The starting design is a nanobody against a PqqD family protein from Ktedonobacterales.

Target: MLQRNQAVLWRELAGEAVLLDPQAGCSYNLNQVGTFIWKLLDGAHSPQEIATEIAQYYDIGYEQALLDVEKLIANLQQHNLLLAPPV

Starting nanobody: QVQLQESGGGLVQAGGSLRLSCAASGNIFSPNRVGWYRQAPGKERELVAGIDSAGTTNYADSVKGRFTISRDNAKNTVYLQMNSLKPEDTAVYYCAVGVPVSDVGLYRISYWGQGTQVTVSS

Modelled complex:
């Protein structure tokens, strides 16, 4: 199960996560939907489970929700914001 | 190099209004998300208001109904209209530009302004 990188500091402000990667010195902002997804990347949810929750909460199609979740996950991984999977 | 410059801060009595402006030296606002942040002495910087490229706005609960973020792409400027100001609104206000990393709402905060002081006296 995918999990947020514990070295990344973050806070939710105005319903949006602000992320700081102290190793890279980079800051990021997630919008409300991205923040919802980010909070569920806790090692206990699959991308499919997250997509189900997004689809229900925002009343959108499951397939679109899953595409959005998977795209965000890929981008978070590319920027080292998630824990790397075991080799 | 793109620079952001805030203006419009100052001293105002409680209940008063101020309009902050954030001007950019390049065409940086149109494709990007713009946020206003504030930092009071001894406190962490907080997001106050945001506006994305589609014009969708978001506000902190503490300012909702009193503050309005807007953008004028023709003038390459973003505004924060602050009404019904309270002493707890006293802070340095910063504009920041988030460049999209993802189509699905991940932004890298790539540009910060220098800040403008807002002081609200009781």
């Amino acid at each position: 199960m995918l999990q947020r990188n514990q070295a990344v500091l973050w806070r939710e402000l105005a319903g949006e996560a602000v992320l700081l990667d102290p190793q890279a010195g980079c800051s990021y902002n997630l919008n409300q939907v991205g923040t919802f997804i980010w909070k569920l990347l806790d090692g206990a949810h699959s991308p499919q489970e997250i997509a189900t929750e997004i689809a229900q909460y925002y009343d959108i199609g499951y397939e679109q929700a899953l595409l959005d979740v998977e795209k965000l996950i890929a981008n978070l991984q590319q920027h080292n914001l998630l824990l790397a999977p075991p080799v | 190099q793109v620079q952001l410059q805030e203006s419009g801060g100052g001293l105002v009595q409680a209940g008063g209004s101020l309009r902050l402006s954030c001007a950019a030296s390049g065409n940086i606002f149109s494709p990007n998300r713009v946020g206003w942040y504030r930092q009071a002495p001894g406190k962490e910087r907080e997001l106050v208001a945001g506006i994305d490229s589609a014009g969708t706005t978001n506000y902190a609960d503490s300012v909702k109904g009193r503050f309005t973020i807007s953008r004028d792409n023709a003038k390459n400027t973003v505004y924060l209209q602050m009404n019904s100001l309270k002493p707890e609104d006293t802070a340095v206000y910063y504009c920041a530009v988030g460049v999209p990393v993802s189509d699905v709402g991940l932004y890298r905060i790539s540009y910060w302004g220098q800040g403008t002081q807002v002081t609200v006296s009781s």

Residues are numbered sequentially along each chain, not by an antibody scheme. All structures and binding effects here are predicted by computation, and none was measured in a laboratory.

The binder's CDR3 loop runs along a target strand, making backbone hydrogen bonds to Ser27, Asn29 and neighboring Asn31, and reaches the helix bearing Lys71 and Asn75. Binder Arg33, in CDR1, forms a salt bridge with target Glu16. Each candidate mutates the running best, initially this design, and is compared with it.

## Candidate 1

Binder Gly105 and Tyr107 make backbone bonds to target Asn31 and Asn29, and Arg108 rests against target Cys26 and Tyr28. How does Gly105→Gln/Tyr107→Val/Arg108→Lys fare?

The calculation disfavors it. No reliable binding arrangement emerges, so contacts cannot explain the result.

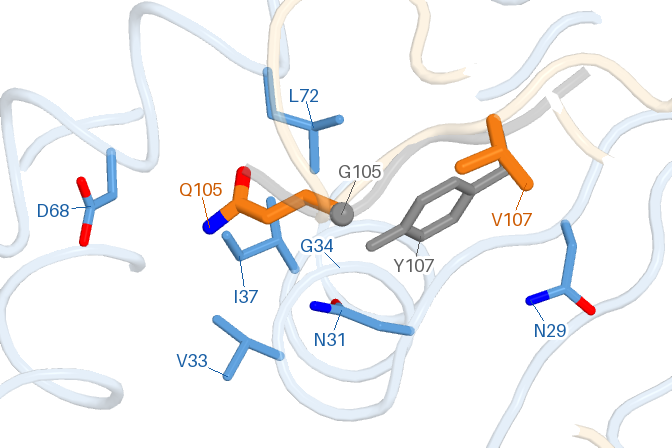
Gly105→Gln/Tyr107→Val near target Asn29 and Asn31, with old side chains gray, new ones orange and target residues blue. Only one of the repeated predictions is pictured each time, with dashes for its possible hydrogen bonds; the discussion ignores those that don't recur across predictions.

## Candidate 2

What does Gly105→Gln do alone, at the backbone bond to target Asn31?

It is disfavored, again without a dependable placement. Glutamine here is enough to set the starting design back, for reasons that remain unclear.

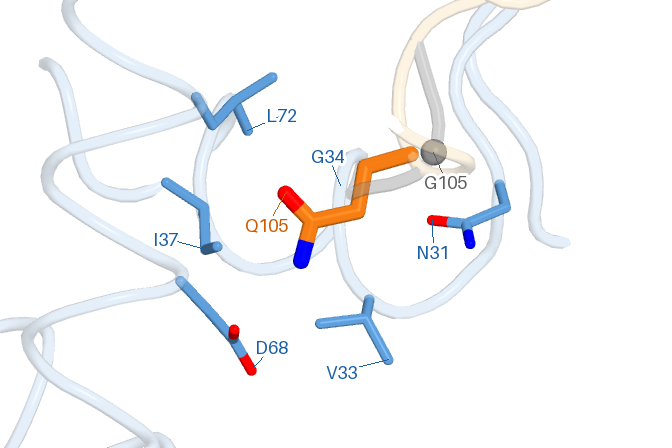
Gly105→Gln near target Asn31, Val33 and Gly34.

## Candidate 3

Binder Ser102 hydrogen-bonds to target Asn75, Arg108 contacts Cys26 and Tyr28, and Ile109 lies along Ser27 to Asn29. What follows from Ser102→Gly/Arg108→Lys/Ile109→Met?

This set is favored and becomes the running best. Lys108 keeps arginine's partners, while Met109 touches only target Ser27, retaining its backbone bond. Gly102 just grazes target Asn75, but binder Val101 gains a backbone bond to it. Glycine's flexibility may let the loop settle, though no mutation is isolated.

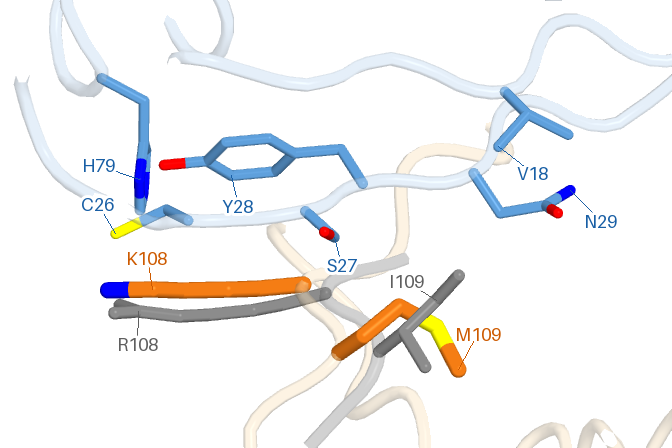
Ile109→Met/Arg108→Lys beside target Cys26, Ser27 and Tyr28.

## Candidate 4

Binder Val101 contacts target Asn75 and His79, Gly102 skims Asn75, and Met109 holds Ser27. Does Val101→Gln/Gly102→Ser/Met109→Leu help?

The calculation disfavors the trio. Gln101 hydrogen-bonds to target His79, Ser102 meets Asn75, and Leu109 adds Tyr28 and Asn29. Losing the backbone bond from position 101 to Asn75 may outweigh these gains.

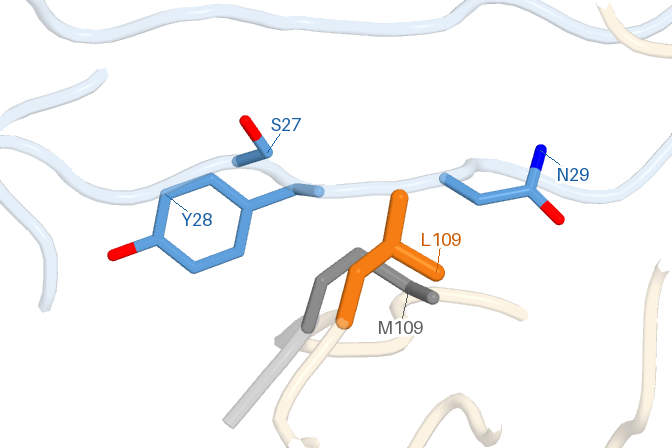
Met109→Leu beside target Ser27, Tyr28 and Asn29.

## Candidate 5

Binder Arg33 pairs with target Glu16, Leu106 nestles among Tyr28, Leu30, Asn75 and Leu76, and Lys108 contacts Cys26 and Tyr28. What about Arg33→Tyr/Leu106→Val/Lys108→Ser?

It is strongly disfavored, and the binder finds no trustworthy position. Removing the salt bridge's positive charge and shortening two contacting side chains could each contribute.

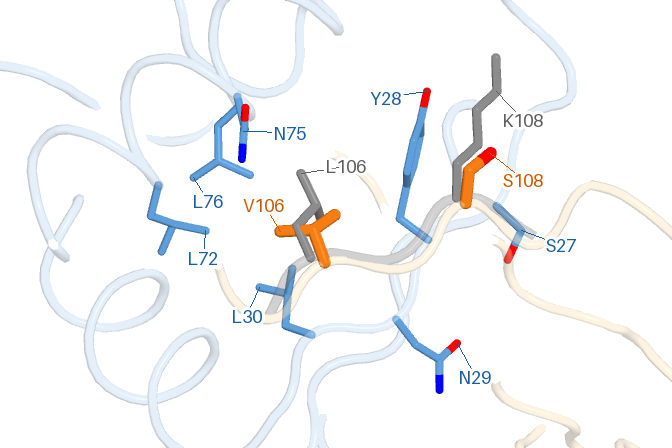
Leu106→Val/Lys108→Ser near target Tyr28, Leu30 and Leu76.

## Candidate 6

Binder Asn58 now hydrogen-bonds to target Glu16, Val99 has no lasting contact, and Gly105 bonds to Asn31. How does Asn58→Ile/Val99→Thr/Gly105→Gln compare?

Favored by the calculation, it becomes the running best. Ile58 leans on target Ala14 and Glu16, and Thr99 still has no steady partner. Gln105 keeps the backbone bond and also lies against target Asn31. Since Gly105→Gln was disfavored alone in the starting design, its effect apparently depends on the surrounding sequence.

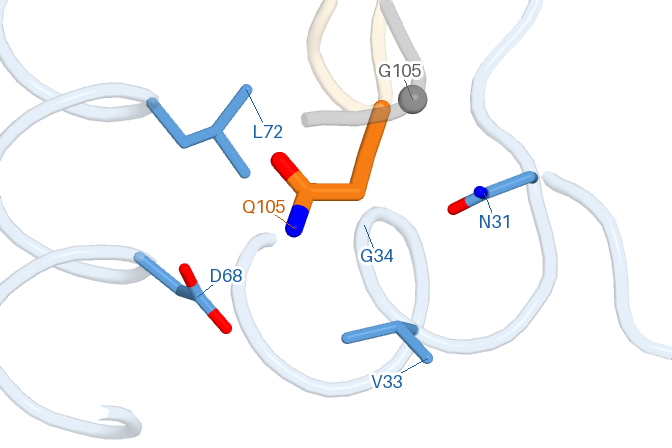
Gly105→Gln beside target Asn31, Val33 and Gly34.

## Candidate 7

Binder Arg33 pairs with target Glu16, Gly102 brushes Asn75, and Leu106's pocket now includes Leu81. What comes of Arg33→Ser/Gly102→Tyr/Leu106→Thr?

The result is strongly disfavored, with no credible docking. Lost charge, added bulk in the loop and a poorly filled pocket are all possible causes.

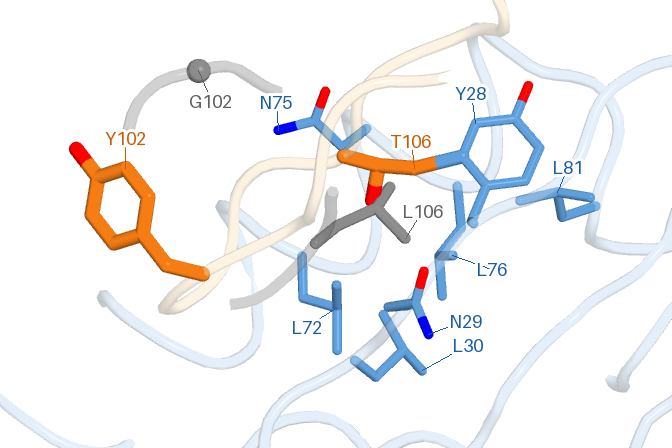
Leu106→Thr/Gly102→Tyr near target Leu30, Asn75 and Leu81.

## Candidate 8

Binder Ile58 touches target Ala14 and Glu16. Does Ile58→Val, one carbon smaller, matter?

It does, and the calculation disfavors it. Val58 reaches only Ala14, suggesting that isoleucine's extra length covers this target loop better.

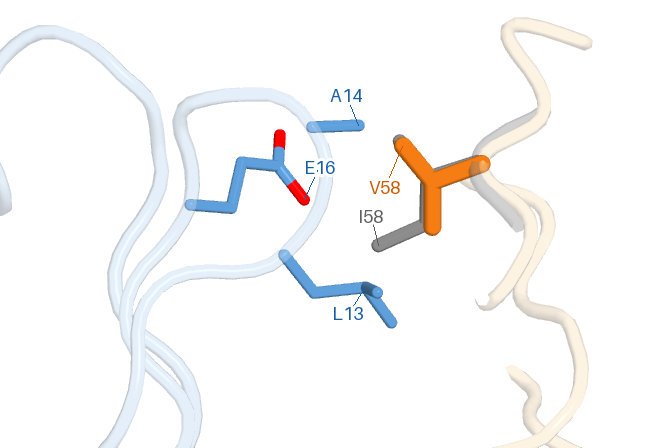
Ile58→Val beside target Leu13, Ala14 and Glu16.

## Candidate 9

Binder Ile58 meets target Ala14 and Glu16, Leu106 fills its pocket, and Met109 holds Ser27. Where does Ile58→Gln/Leu106→Gly/Met109→Tyr land?

It is heavily disfavored and yields no reliable complex. Glycine would leave the largely hydrophobic pocket empty, a likely cost, although the other mutations may add to it.

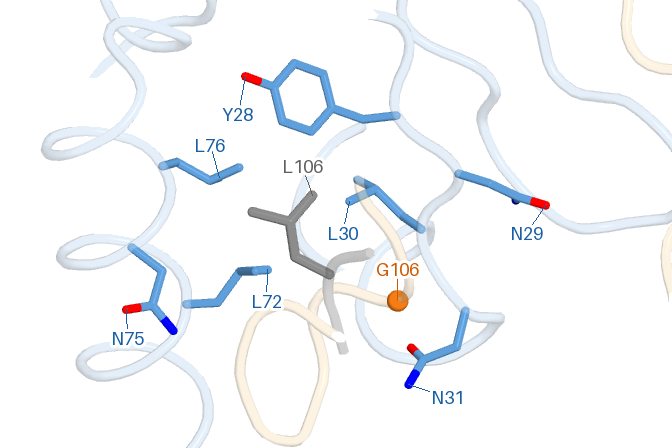
Leu106→Gly near target Tyr28, Leu30 and Leu76.

## Candidate 10

Binder Tyr59 grazes target Ala14, Val104 now lacks a steady partner, and Gln105 engages Asn31. What does Tyr59→Met/Val104→Asp/Gln105→Asn change?

The calculation has no clear preference, so the running best stays. Met59 makes no lasting contact and Asp104 gains a backbone bond to target Asn31. Asn105 adds another bond to Asn31 and touches target Val33 and Gly34. These extra contacts bring no evident advantage.

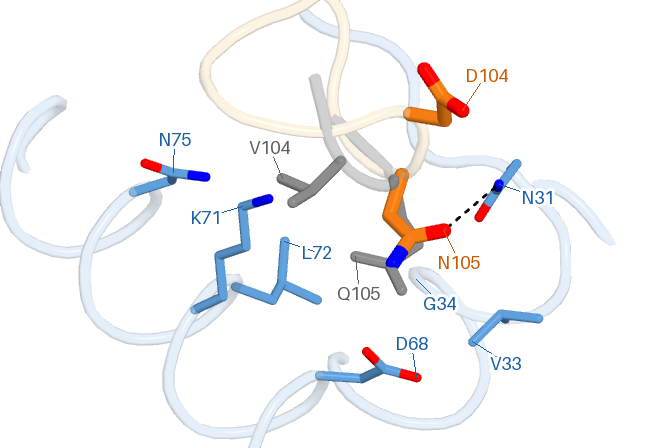
Gln105→Asn/Val104→Asp near target Asn31, Val33 and Gly34.

## Candidate 11

Binder Ile58 rests on target Ala14 and Glu16, Leu106 sits among Tyr28, Leu30 and Leu76, and Tyr107 bonds to Asn29. How is Ile58→Lys/Leu106→Arg/Tyr107→Leu judged?

The calculation strongly disfavors it and cannot place it with confidence. A long, charged arginine probably suits the greasy pocket poorly, though it is not tested alone.

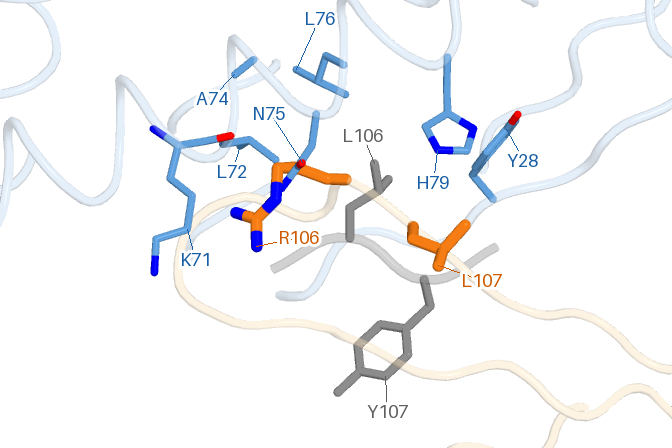
Leu106→Arg/Tyr107→Leu, laid onto the earlier design's pose, near target Tyr28, Asn75 and Leu76.

## Candidate 12

Binder Ile58 contacts target Ala14 and Glu16, Val104 has no firm partner, and Leu106 occupies the pocket. What happens with Ile58→Gly/Val104→Thr/Leu106→Gln?

The combination is disfavored. The binder shifts, and Gly58 and Thr104 only skim the target. Gln106 touches target Leu30 and Leu72 and hydrogen-bonds to Asn75, but loses Tyr28, Leu76 and Leu81. Binder Asp52 also nears target Glu16, so charge repulsion may compound the poorer fit.

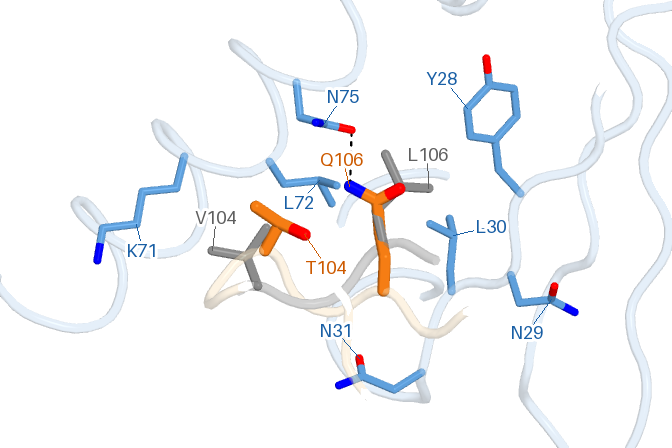
Leu106→Gln/Val104→Thr near target Leu30, Leu72 and Asn75.

## Candidate 13

Binder Val104 still makes no steady contact. What is the effect of Val104→Ser alone?

Serine is favored, giving a new running best. It touches target Leu72 and hydrogen-bonds to Asn75, so a small, unbranched hydroxyl side chain seems to suit this helix face. Elsewhere, binder Arg33 gains target Asn31, while Ile58 loses Glu16, suggesting that this last contact is dispensable.

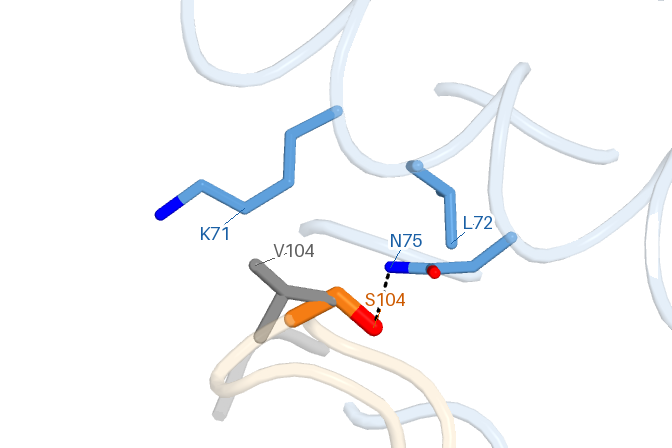
Val104→Ser beside target Lys71, Leu72 and Asn75.

## Candidate 14

Binder Asp103 brushes target Lys71, Gln105 covers Asn31, Val33 and Gly34, and Tyr107 bonds to Asn29. How does Asp103→Glu/Gln105→Val/Tyr107→Asn do?

It is disfavored, even though Glu103 forms a salt bridge with target Lys71 and both backbone bonds survive. Val105 trades target Val33 and Gly34 for Leu72, and binder Tyr37 loses its hydrogen bond to target Asn29. These losses may outweigh the new charge pair.

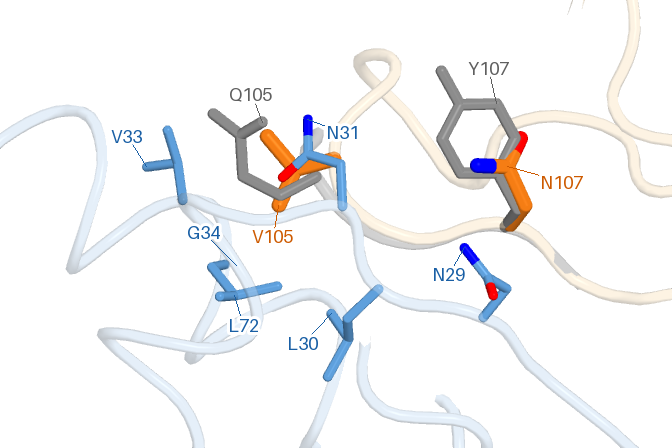
Gln105→Val/Tyr107→Asn near target Asn29, Asn31 and Leu72.

## Candidate 15

Binder Val101 contacts target His79 and bonds through its backbone to Asn75, Gly102 skims Lys71 and Asn75, and Met109 holds Ser27. What of Val101→Pro/Gly102→Ala/Met109→Phe?

The calculation disfavors it by a wide margin. Pro101 loses both the bond and target His79, and Ala102 has no steady contact. Phe109 spreads onto target Tyr28 and Asn29, while binder Tyr37 loses its bond to Asn29. Rigid proline, which lacks a backbone NH, may distort the loop.

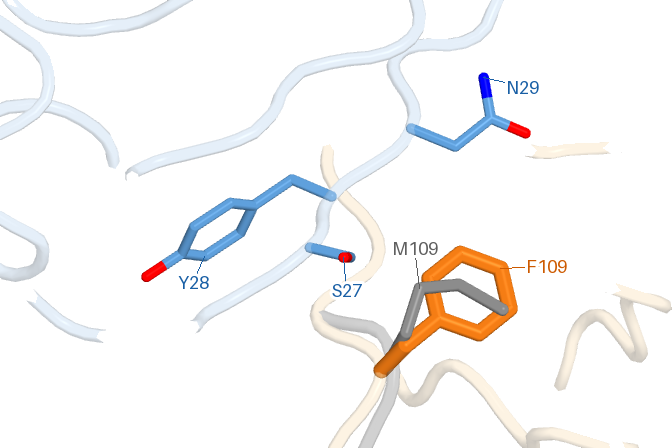
Met109→Phe beside target Ser27, Tyr28 and Asn29.

## Candidate 16

Binder Arg33 contacts target Glu16 and Asn31, Asp103 grazes Lys71, and Leu106 fills the pocket. How does Arg33→Lys/Asp103→Tyr/Leu106→Tyr turn out?

This candidate is strongly disfavored, with no dependable binding arrangement. Lysine keeps the charge but has less reach, and tyrosine may overfill the pocket. The causes cannot be separated.

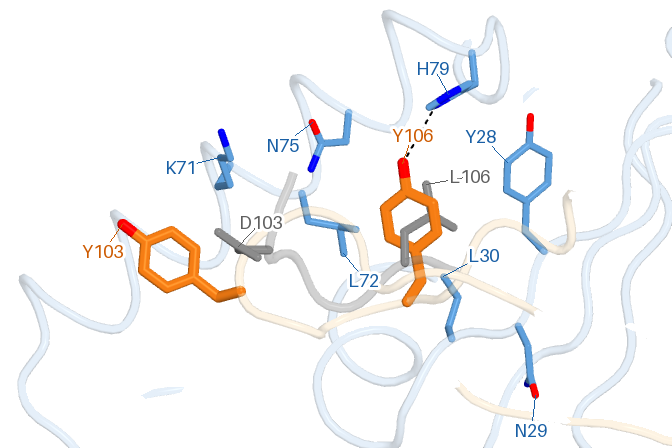
Leu106→Tyr/Asp103→Tyr near target Tyr28, Leu30 and Lys71.

## Candidate 17

Binder Leu106 touches target Tyr28, Leu30, Asn75, Leu76 and Leu81. What does Leu106→Thr do by itself?

This single mutation is strongly disfavored. Thr106 keeps only Tyr28 and Leu30, and new hydrogen bonds from binder Asp103 and Ser104 do not compensate. Threonine appears too short and polar to span the pocket from strand to helix.

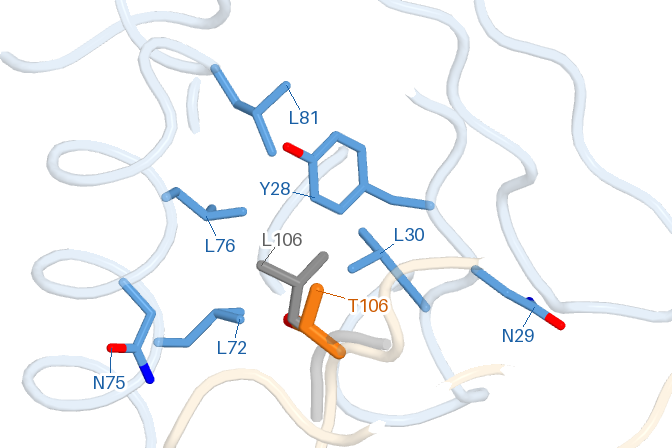
Leu106→Thr among target Tyr28, Leu30, Asn75, Leu76 and Leu81.

## Candidate 18

Binder Ile58 touches target Ala14, Gly102 skims Lys71 and Asn75, and Met109 holds Ser27. What is the verdict on Ile58→Thr/Gly102→Ser/Met109→Ile?

The calculation strongly disfavors it. Thr58 swaps target Ala14 for Glu16, Ser102 stays marginal, and Ile109 adds Tyr28. Binder Tyr37 and Glu44 lose their contacts with target Asn29 and Leu20, which may contribute, though these modest changes do not fully explain so large a drop.

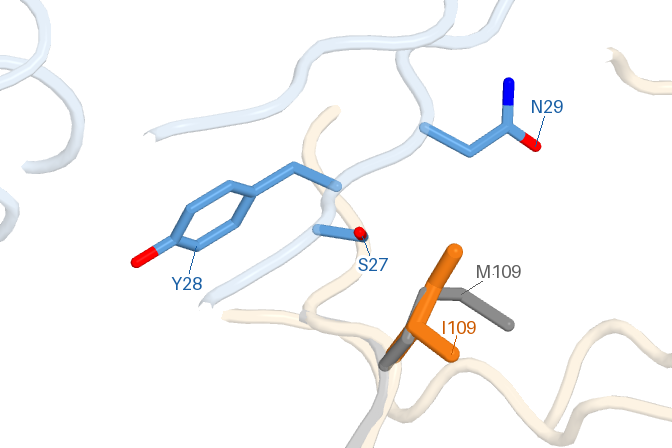
Met109→Ile beside target Ser27, Tyr28 and Asn29.

## What the predictions favor

The overall best is candidate 13, carrying Asn58→Ile/Val99→Thr/Ser102→Gly/Val104→Ser/Gly105→Gln/Arg108→Lys/Ile109→Met. It is strongly favored over the starting design, and its predicted interface is moderately confident.

Final nanobody: QVQLQESGGGLVQAGGSLRLSCAASGNIFSPNRVGWYRQAPGKERELVAGIDSAGTTIYADSVKGRFTISRDNAKNTVYLQMNSLKPEDTAVYYCAVGTPVGDSQLYKMSYWGQGTQVTVSS

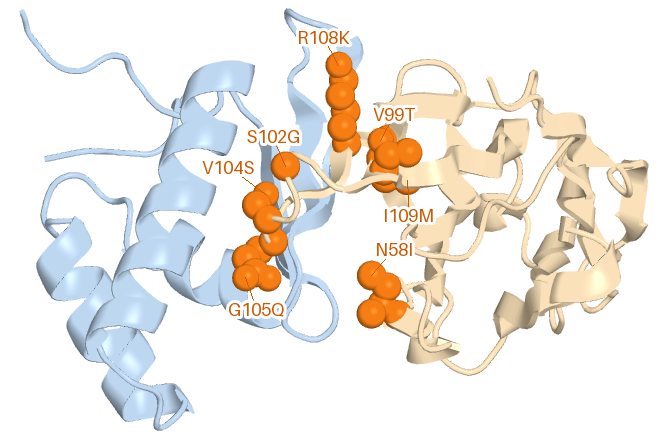
The whole final complex, with the target pale blue, the binder pale orange and side chains that differ from the start as orange spheres.

The predictions favor a CDR3 whose backbone at 105, 107 and 109 pairs with target Asn31, Asn29 and Ser27, with Leu106 filling the pocket of target Tyr28, Leu30, Asn75, Leu76 and Leu81. Single mutations support that leucine, a small polar serine at 104 facing target Asn75, and isoleucine over valine at 58 beside target Ala14.

Less certain, because they changed only in groups, are binder Arg33 opposite target Glu16, Val101 against Asn75 and His79, flexible Gly102, Lys108 against Cys26 and Tyr28, and unbranched Met109 on Ser27. Gln105 suits only some backgrounds.

The predictions argue against smaller, polar, charged or aromatic replacements for Leu106, and against trading binder Val101's backbone bond to target Asn75, or Tyr37's bond to target Asn29, for extra contacts elsewhere.